# Tuning a nanobody against a Pseudonocardiaceae monooxygenase family protein

The target is an antibiotic biosynthesis monooxygenase family protein from Pseudonocardiaceae.

Target sequence: MIVLVNKMTVLGSAETYERLYERAGRYMEEQPGLIRYQLARSQKQPDVYFNVAEWETAEAFEQAARGERFAELLADLTGLVESDQDVYQVVFEGAPTSGE

Starting nanobody, numbered sequentially along the chain: QVQLQQSGGGLVQAGGSLRLSCAASGRTSSILTTGWFRQAPGKEREFVGGIEWLFGTTTYADSVRGRFTISRDDAKATVYLQMNSLKPEDTAVYYCATSNLYGVREDPSDYDIWGQGTQVTVSS

Structure prediction before any mutation:
């Protein structure tokens, strides 16, 4: 499992960005190997977002991201955001121990 | 904005080696792919090889596979092209280019920012 983290700074309308992200998210939901994803907005810096996505493998993400459909979706974002993206391996994880 | 600065070319005898550098500056965190291309006189620019930055995956044109190696230094935002066993037909101007598209692309039109070019001349 890999974790893809993308910090995005929106240069224009946040509403426009969220609509475009939703379309990209719907595409990724159909792709093999996506486990889950979240788009989070900073409360202190309302033009800053973090996208956190969990994929089964790097190859699964690469295959989904190479598609021409995804390239078209990214073209709509050109000039709307600045992106700082990295890929992470899970070191450890936890869940609440309360309840059964 | 990203700017690319190339270095490392020159004249070398057949069988020799050269290492080219492509140093990125500016907003380098947006770079997802670096490609190397070459253009011989009277020919179109052709793909040599490339590296995608998230996973470090490399791809090479058949004509250079096994002779050329691409590597990167993330701390310096620099990509290298190590060229070994050089042949006269490797003589060209070499260009690096970057893209914010995922995966190594062989089409020059998929690359947004280009380096200035570096002459490599291989003599027999």
């Amino acid at each position: 499992m890999i974790v893809l983290v993308n910090k995005m700074t929106v240069l224009g309308s946040a509403e426009t960005y969220e609509r475009l992200y939703e379309r990209a998210g719907r595409y990724m939901e159909e792709q093999p190997g996506l486990i889950r994803y979240q788009l989070a907005r900073s409360q202190k810096q309302p033009d800053v977002y973090f996208n956190v996505a969990e994929w089964e493998t790097a190859e699964a993400f690469e295959q989904a991201a190479r598609g021409e459909r995804f390239a078209e979706l990214l073209a709509d974002l050109t000039g709307l955001v600045e992106s700082d993206q990295d890929v992470y391996q899970v070191v450890f994880e936890g869940a609440p121990t309360s309840g059964e | 904005q990203v700017q690319l600065q190339q270095s490392g070319g020159g004249l070398v005898q057949a069988g020799g080696s050269l290492r080219l550098s492509c140093a990125a500056s500016g907003r380098t965190s947006s770079i997802l792919t670096t490609g190397w291309f070459r253009q011989a006189p009277g020919k179109e620019r052709e793909f040599v090889g490339g590296i995608e930055w998230l996973f470090g995956t490399t791809t090479y044109a058949d004509s250079v596979r096994g002779r050329f190696t691409i590597s990167r230094d993330d701390a310096k935002a620099t990509v290298y092209l190590q060229m070994n066993s050089l042949k006269p037909e490797d003589t060209a101007v070499y260009y690096c280019a970057t893209s914010n598209l995922y995966g190594v692309r062989e089409d020059p039109s998929d690359y947004d920012i280009w380096g200035q070019g570096t002459q490599v001349t291989v003599s027999s």

All structures and effects described here are computed predictions, untested in the lab.

## The CDR2 and CDR3 loops

The first variant changed L to H at position 54 in CDR2 and Y to D at position 102 in CDR3. Predicted binding was reduced. L54 had rested against target Q85 and D86, while Y102 lay among target F61, A65, F70 and L74 and hydrogen-bonded to Q85. The variant could not be placed reliably, but a small, charged aspartate seems ill suited to that greasy helical patch.

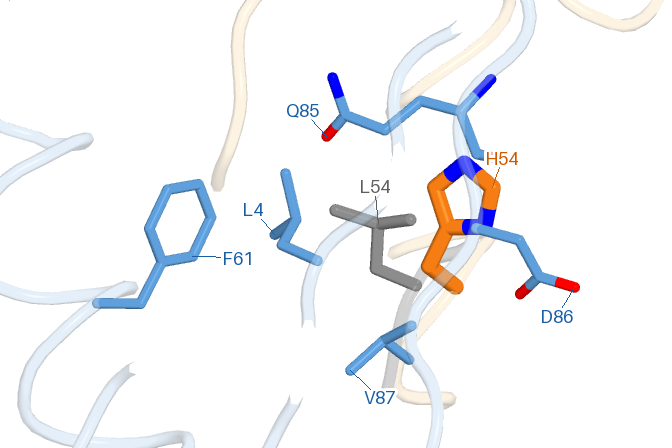
L to H at position 54, overlaid on the earlier pose near target Q85 and D86, with the old side chain gray, the new one orange and target residues blue. In every panel, a dashed line is a polar contact in that particular model; a bond that most other predictions lack is treated as absent in the text.

Changing L to V at position 54 and F to R at position 55 gave a poorer predicted binder, with no dependable pose. F55 had nestled against target I2, A58, F61, E62 and V87. Arginine might pair with E62, but its charge would probably sit badly among the nonpolar neighbors.

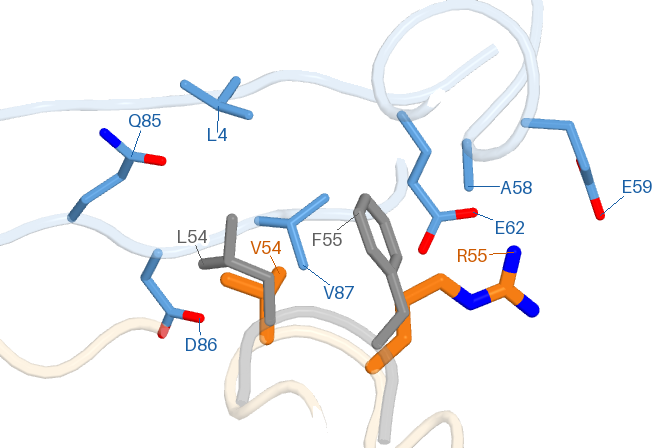
F to R at position 55 and L to V at 54, overlaid on the earlier pose near target A58, E62 and V87.

With T to N at position 57 in CDR2 and Y to I at position 102, predicted binding was weaker. T57 had only grazed target E62. No clear binding mode emerged, though isoleucine lacks both the broad ring and the hydroxyl of Y102, so hydrophobicity alone may not suffice there.

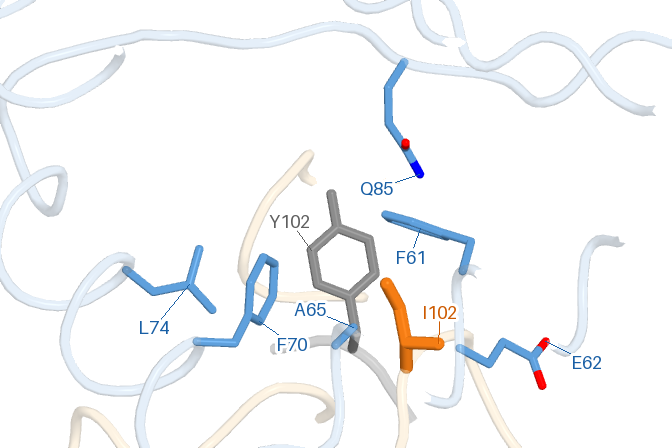
Y to I at position 102, with target F61, F70, L74 and Q85.

L to F at position 54, paired with R to S at position 105 in CDR3, was expected to reduce affinity. The pair enlarged the side chain beside target Q85 and removed an arginine that brushed target R66. With the new pose uncertain, the contacts cannot explain the loss.

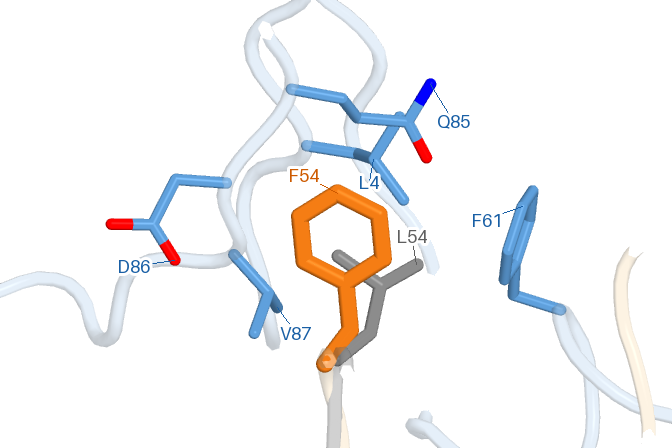
L to F at position 54, overlaid on the earlier pose near target F61, Q85 and D86.

Next came T to H at position 57 and G to W at position 103 in CDR3, which were predicted to impair binding. The original residues had lightly touched target E62 and R66, respectively. No convincing complex formed, perhaps because tryptophan needs far more room than glycine beside the helix.

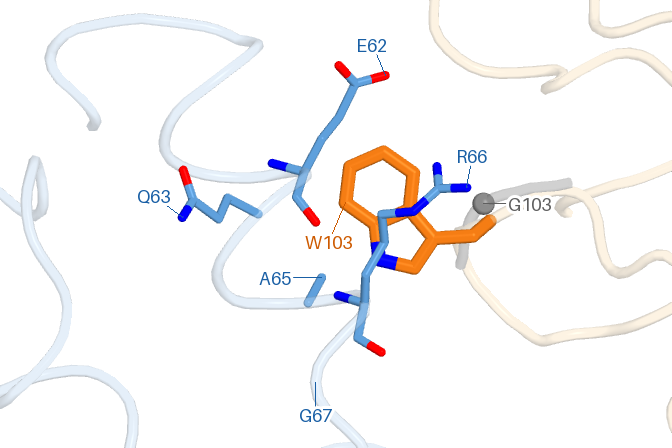
G to W at position 103, overlaid on the earlier pose near target E62, A65 and R66.

R to N at position 27 in CDR1, with Y to D at position 102, also reduced predicted binding and left the pose unresolved. R27 had formed a salt bridge with target E82, which asparagine cannot do. Aspartate again replaced the Y102 ring, so either mutation could have been responsible.

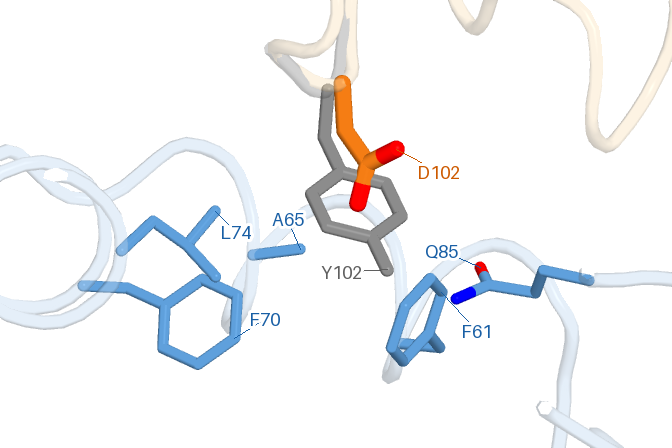
Y to D at position 102, overlaid on the earlier pose near target F61, F70 and L74.

Predicted binding was weaker with T to V at position 57 and R to L at position 105. Both put nonpolar groups near charged target residues, E62 and R66. The old contacts were faint and the new placement unreliable, so the cause remained unclear.

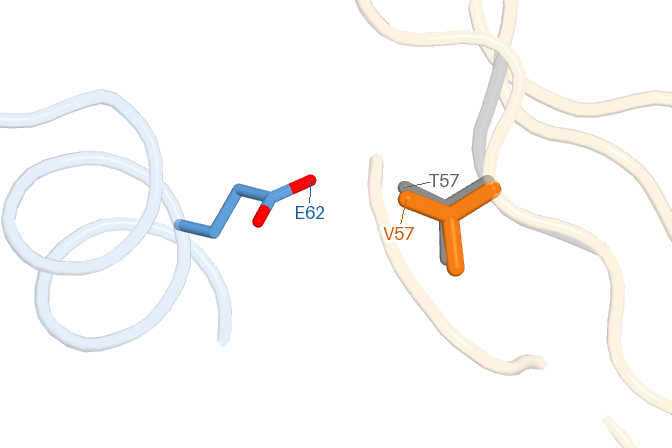
T to V at position 57, overlaid on the earlier pose beside target E62.

## The target's strands and the helix around L74

R to I at position 27 and L to W at position 54 left predicted binding essentially unchanged. I27 gave up the salt bridge to target E82 and only skimmed G79. W54 traded target D86 for L4 and F61 while keeping Q85, and binder L32 reached target L74. New hydrophobic contact may have offset the lost charge pair. The starting nanobody remained the best design so far.

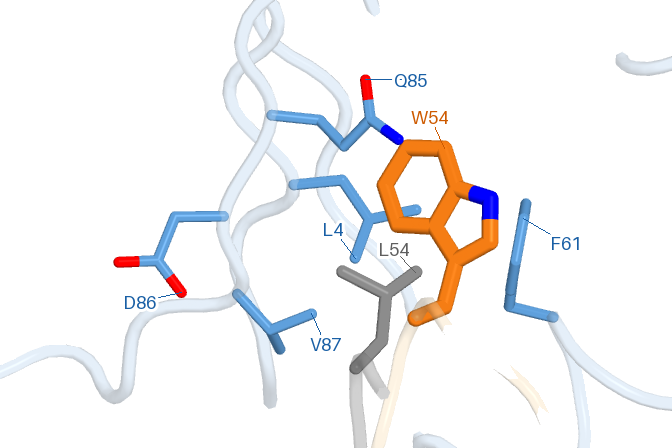
L to W at position 54, with target L4, F61 and Q85.

L to R at position 32 in CDR1 and N to I at position 100 in CDR3 greatly improved predicted binding. L32 had scarcely reached target Q85, whereas R32 hydrogen-bonded to target S83, and binder S30 bonded to the S83 backbone. N100 had no lasting partner, but I100 settled against target L74.

Each mutation plausibly suited its surroundings, a hydrogen-bond donor by the polar strand and a hydrocarbon by the helix, though their contributions could not be separated. Both were carried forward in the new best design so far.

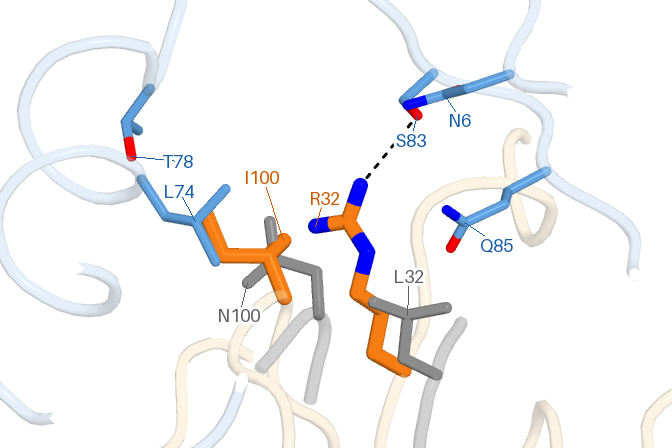
L to R at position 32 and N to I at 100, with target S83, Q85 and L74.

On that background, R to M at position 32 and F to Y at position 55 gave a much poorer predicted binder, without a trustworthy pose. Methionine cannot reproduce arginine's hydrogen bond to target S83. Tyrosine adds a hydroxyl that may be hard to accommodate near target I2, F61 and V87.

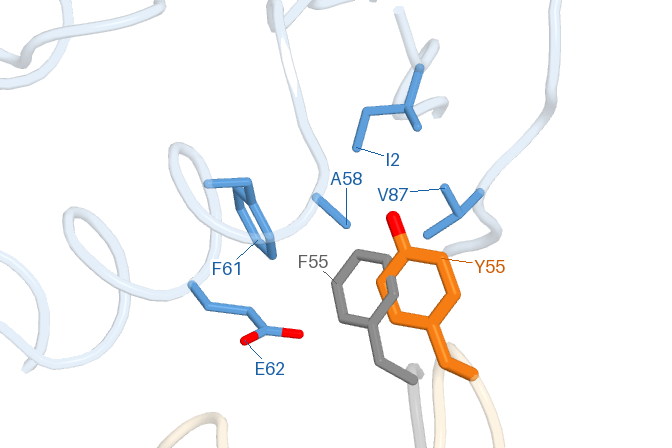
F to Y at position 55, with target I2, A58, F61, E62 and V87.

L to Y at position 54 and Y to N at position 102 were expected to reduce affinity sharply. L54 had been lying along target Q85, D86 and V87. The model found no settled arrangement, but asparagine would likely leave much of the patch around target F61, F70 and L74 uncovered.

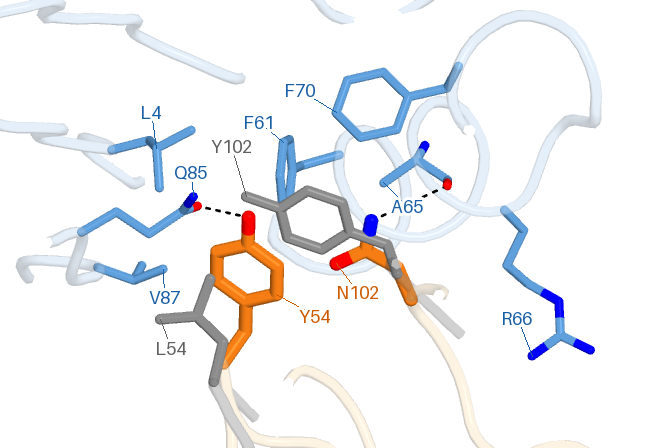
Y to N at position 102 and L to Y at 54, with target F61, F70, Q85 and V87.

## Around target E62, R66 and E68

E to A at position 52 in CDR2 and G to V at position 103 were predicted to improve binding. E52 had held a negative charge near target E62, and alanine presumably relieved that repulsion while making little contact itself. V103 leaned against target E62 and R66, where glycine had offered almost nothing.

Binder L54 also gained target F61, F55 gained L4, and T57 closed in on E62. In CDR1, S29 lost target D84 and S30 lost its bond to S83. Both mutations were kept, making this the best design so far.

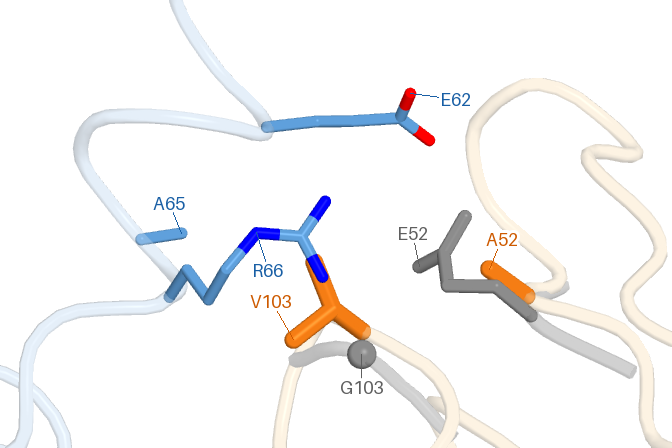
G to V at position 103 and E to A at 52, with target E62, A65 and R66.

Predicted binding was far weaker after L to P at position 54 and R to H at position 105. L54 had by now spanned target L4, F61, Q85, D86 and V87, of which proline retained only V87. Binder W53 moved against Q85 and D86, but F55 lost F61, suggesting a distorted loop.

R105 had been hydrogen-bonding to the backbone of target R66 and forming a salt bridge with E68. Histidine, shorter and mostly neutral, kept neither.

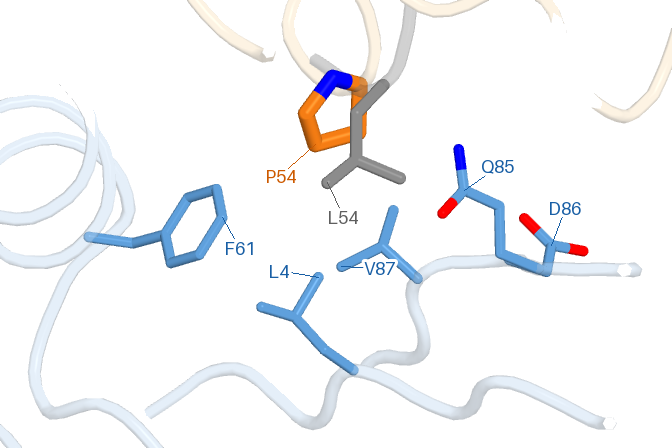
L to P at position 54, with target L4, F61, Q85, D86 and V87.

S to P at position 29 in CDR1 and T to M at position 57 strongly reduced predicted binding. M57 still touched target E62 but lost threonine's hydrogen bond to it. P29, like serine, only brushed the strand around target S83. The missing bond or a stiffened CDR1 may have mattered, but these modest contact changes do not fully explain so large a drop.

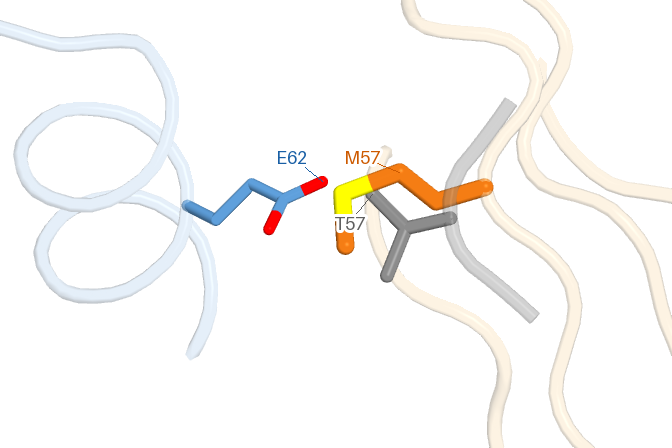
T to M at position 57, beside target E62.

R to Q at position 27 and V to L at position 103 produced a far poorer predicted binder. Q27 replaced the salt bridge to target E82 with a hydrogen bond. L103 met target E62 and R66 as valine had, yet binder T57 lost its packing against E62 and R105 lost its salt bridge to E68. The longer leucine may have pushed these neighbors away, consistent with the earlier tryptophan result.

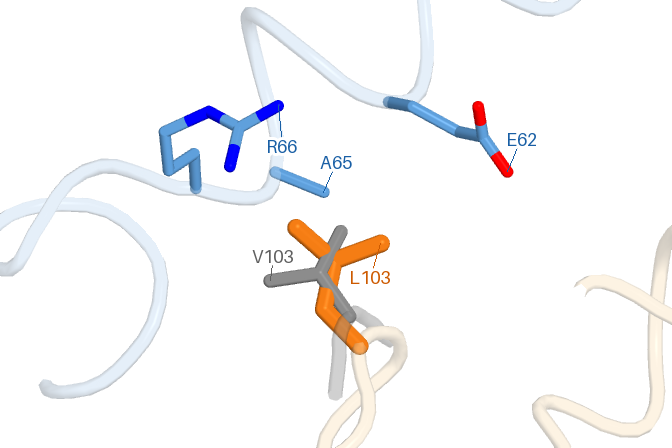
V to L at position 103, with target E62, A65 and R66.

## Contacts with target V87, A71 and E82

L to P at position 54, this time with L to A at position 101 in CDR3, was predicted to impair binding severely. Proline again kept only target V87. L101 had rested on target A71, whereas alanine merely grazed L74. Binder Y102 lost its packing against target A65 and Q85, and the salt bridge from R105 to target E68 broke. Binder R32 and W53 picked up Q85, apparently too little to compensate for loosening both loops.

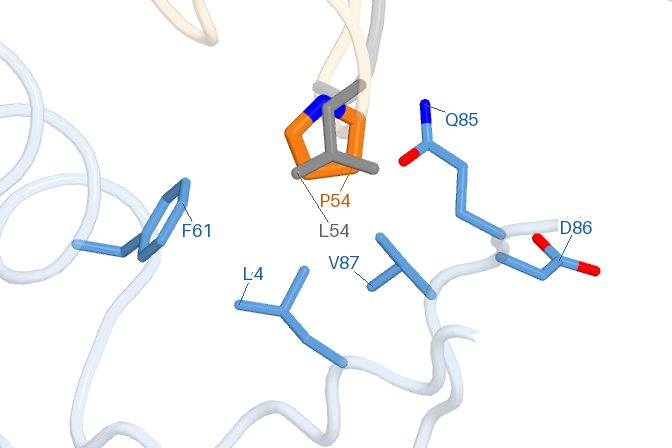
L to P at position 54, shown with target F61, Q85, D86 and V87.

R to N at position 27 and S to N at position 30, both in CDR1, were expected to enhance affinity, and both were kept. N27 hydrogen-bonded to target E82 in place of the salt bridge. N30 lightly touched target V81 and S83, where serine had no stable contact, while binder L54 lost target F61.

These contacts do not clearly explain the gain. They do suggest that position 27 need not be charged, and that the earlier loss with N27 owed more to the accompanying aspartate at position 102.

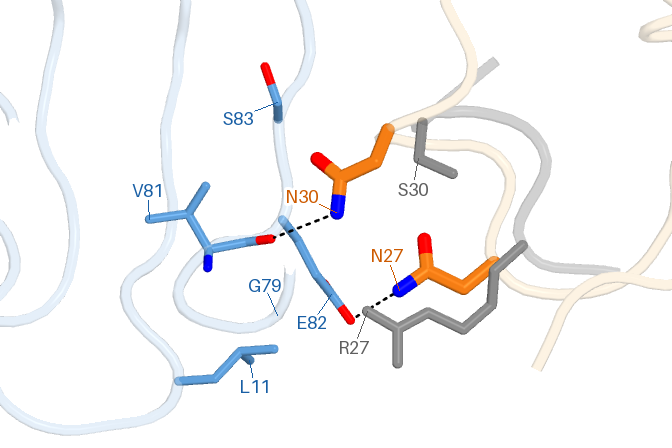
R to N at position 27 and S to N at 30, with target V81, E82 and S83.

## The interface as a whole

That variant was the best overall, a far better predicted binder than the start, with a confidently modelled interface. It carried N27, N30, R32, A52, I100 and V103.

Final sequence: QVQLQQSGGGLVQAGGSLRLSCAASGNTSNIRTTGWFRQAPGKEREFVGGIAWLFGTTTYADSVRGRFTISRDDAKATVYLQMNSLKPEDTAVYYCATSILYVVREDPSDYDIWGQGTQVTVSS

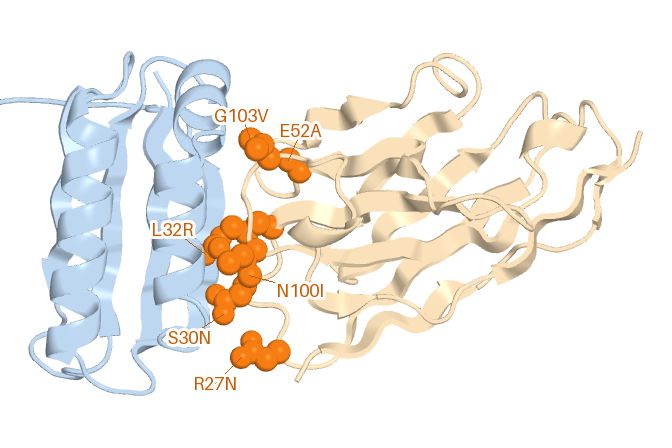
The final complex, with the target pale blue, the nanobody pale orange and side chains that differ from the start as orange spheres.

Because mutations came in pairs, preferences at single positions are inferences. The predictions favor two aromatic anchors on the binder: F55 against target I2, L4, F61 and V87, and Y102 against target F61, F70 and L74, with a hydrogen bond to Q85. Aliphatic side chains surround them, with L54 along target Q85 to V87, I100 against L74 and T78, and L101 against A71. Tryptophan at 54 was tolerated in one pairing.

Beside the target's charged helix, the predictions favor a small neutral residue at binder position 52, threonine at 57 to hydrogen-bond with E62, a compact valine at 103, and arginine at 105 to reach E68 and the R66 backbone. In CDR1 they favor polar side chains, including N27 facing target E82. R32 arrived with the largest gain, although it was not among the final design's main contacts.

The predictions argue against replacing either aromatic anchor, placing an acid near target E62, introducing proline at binder position 54, trimming L101, or going bulkier than valine at 103.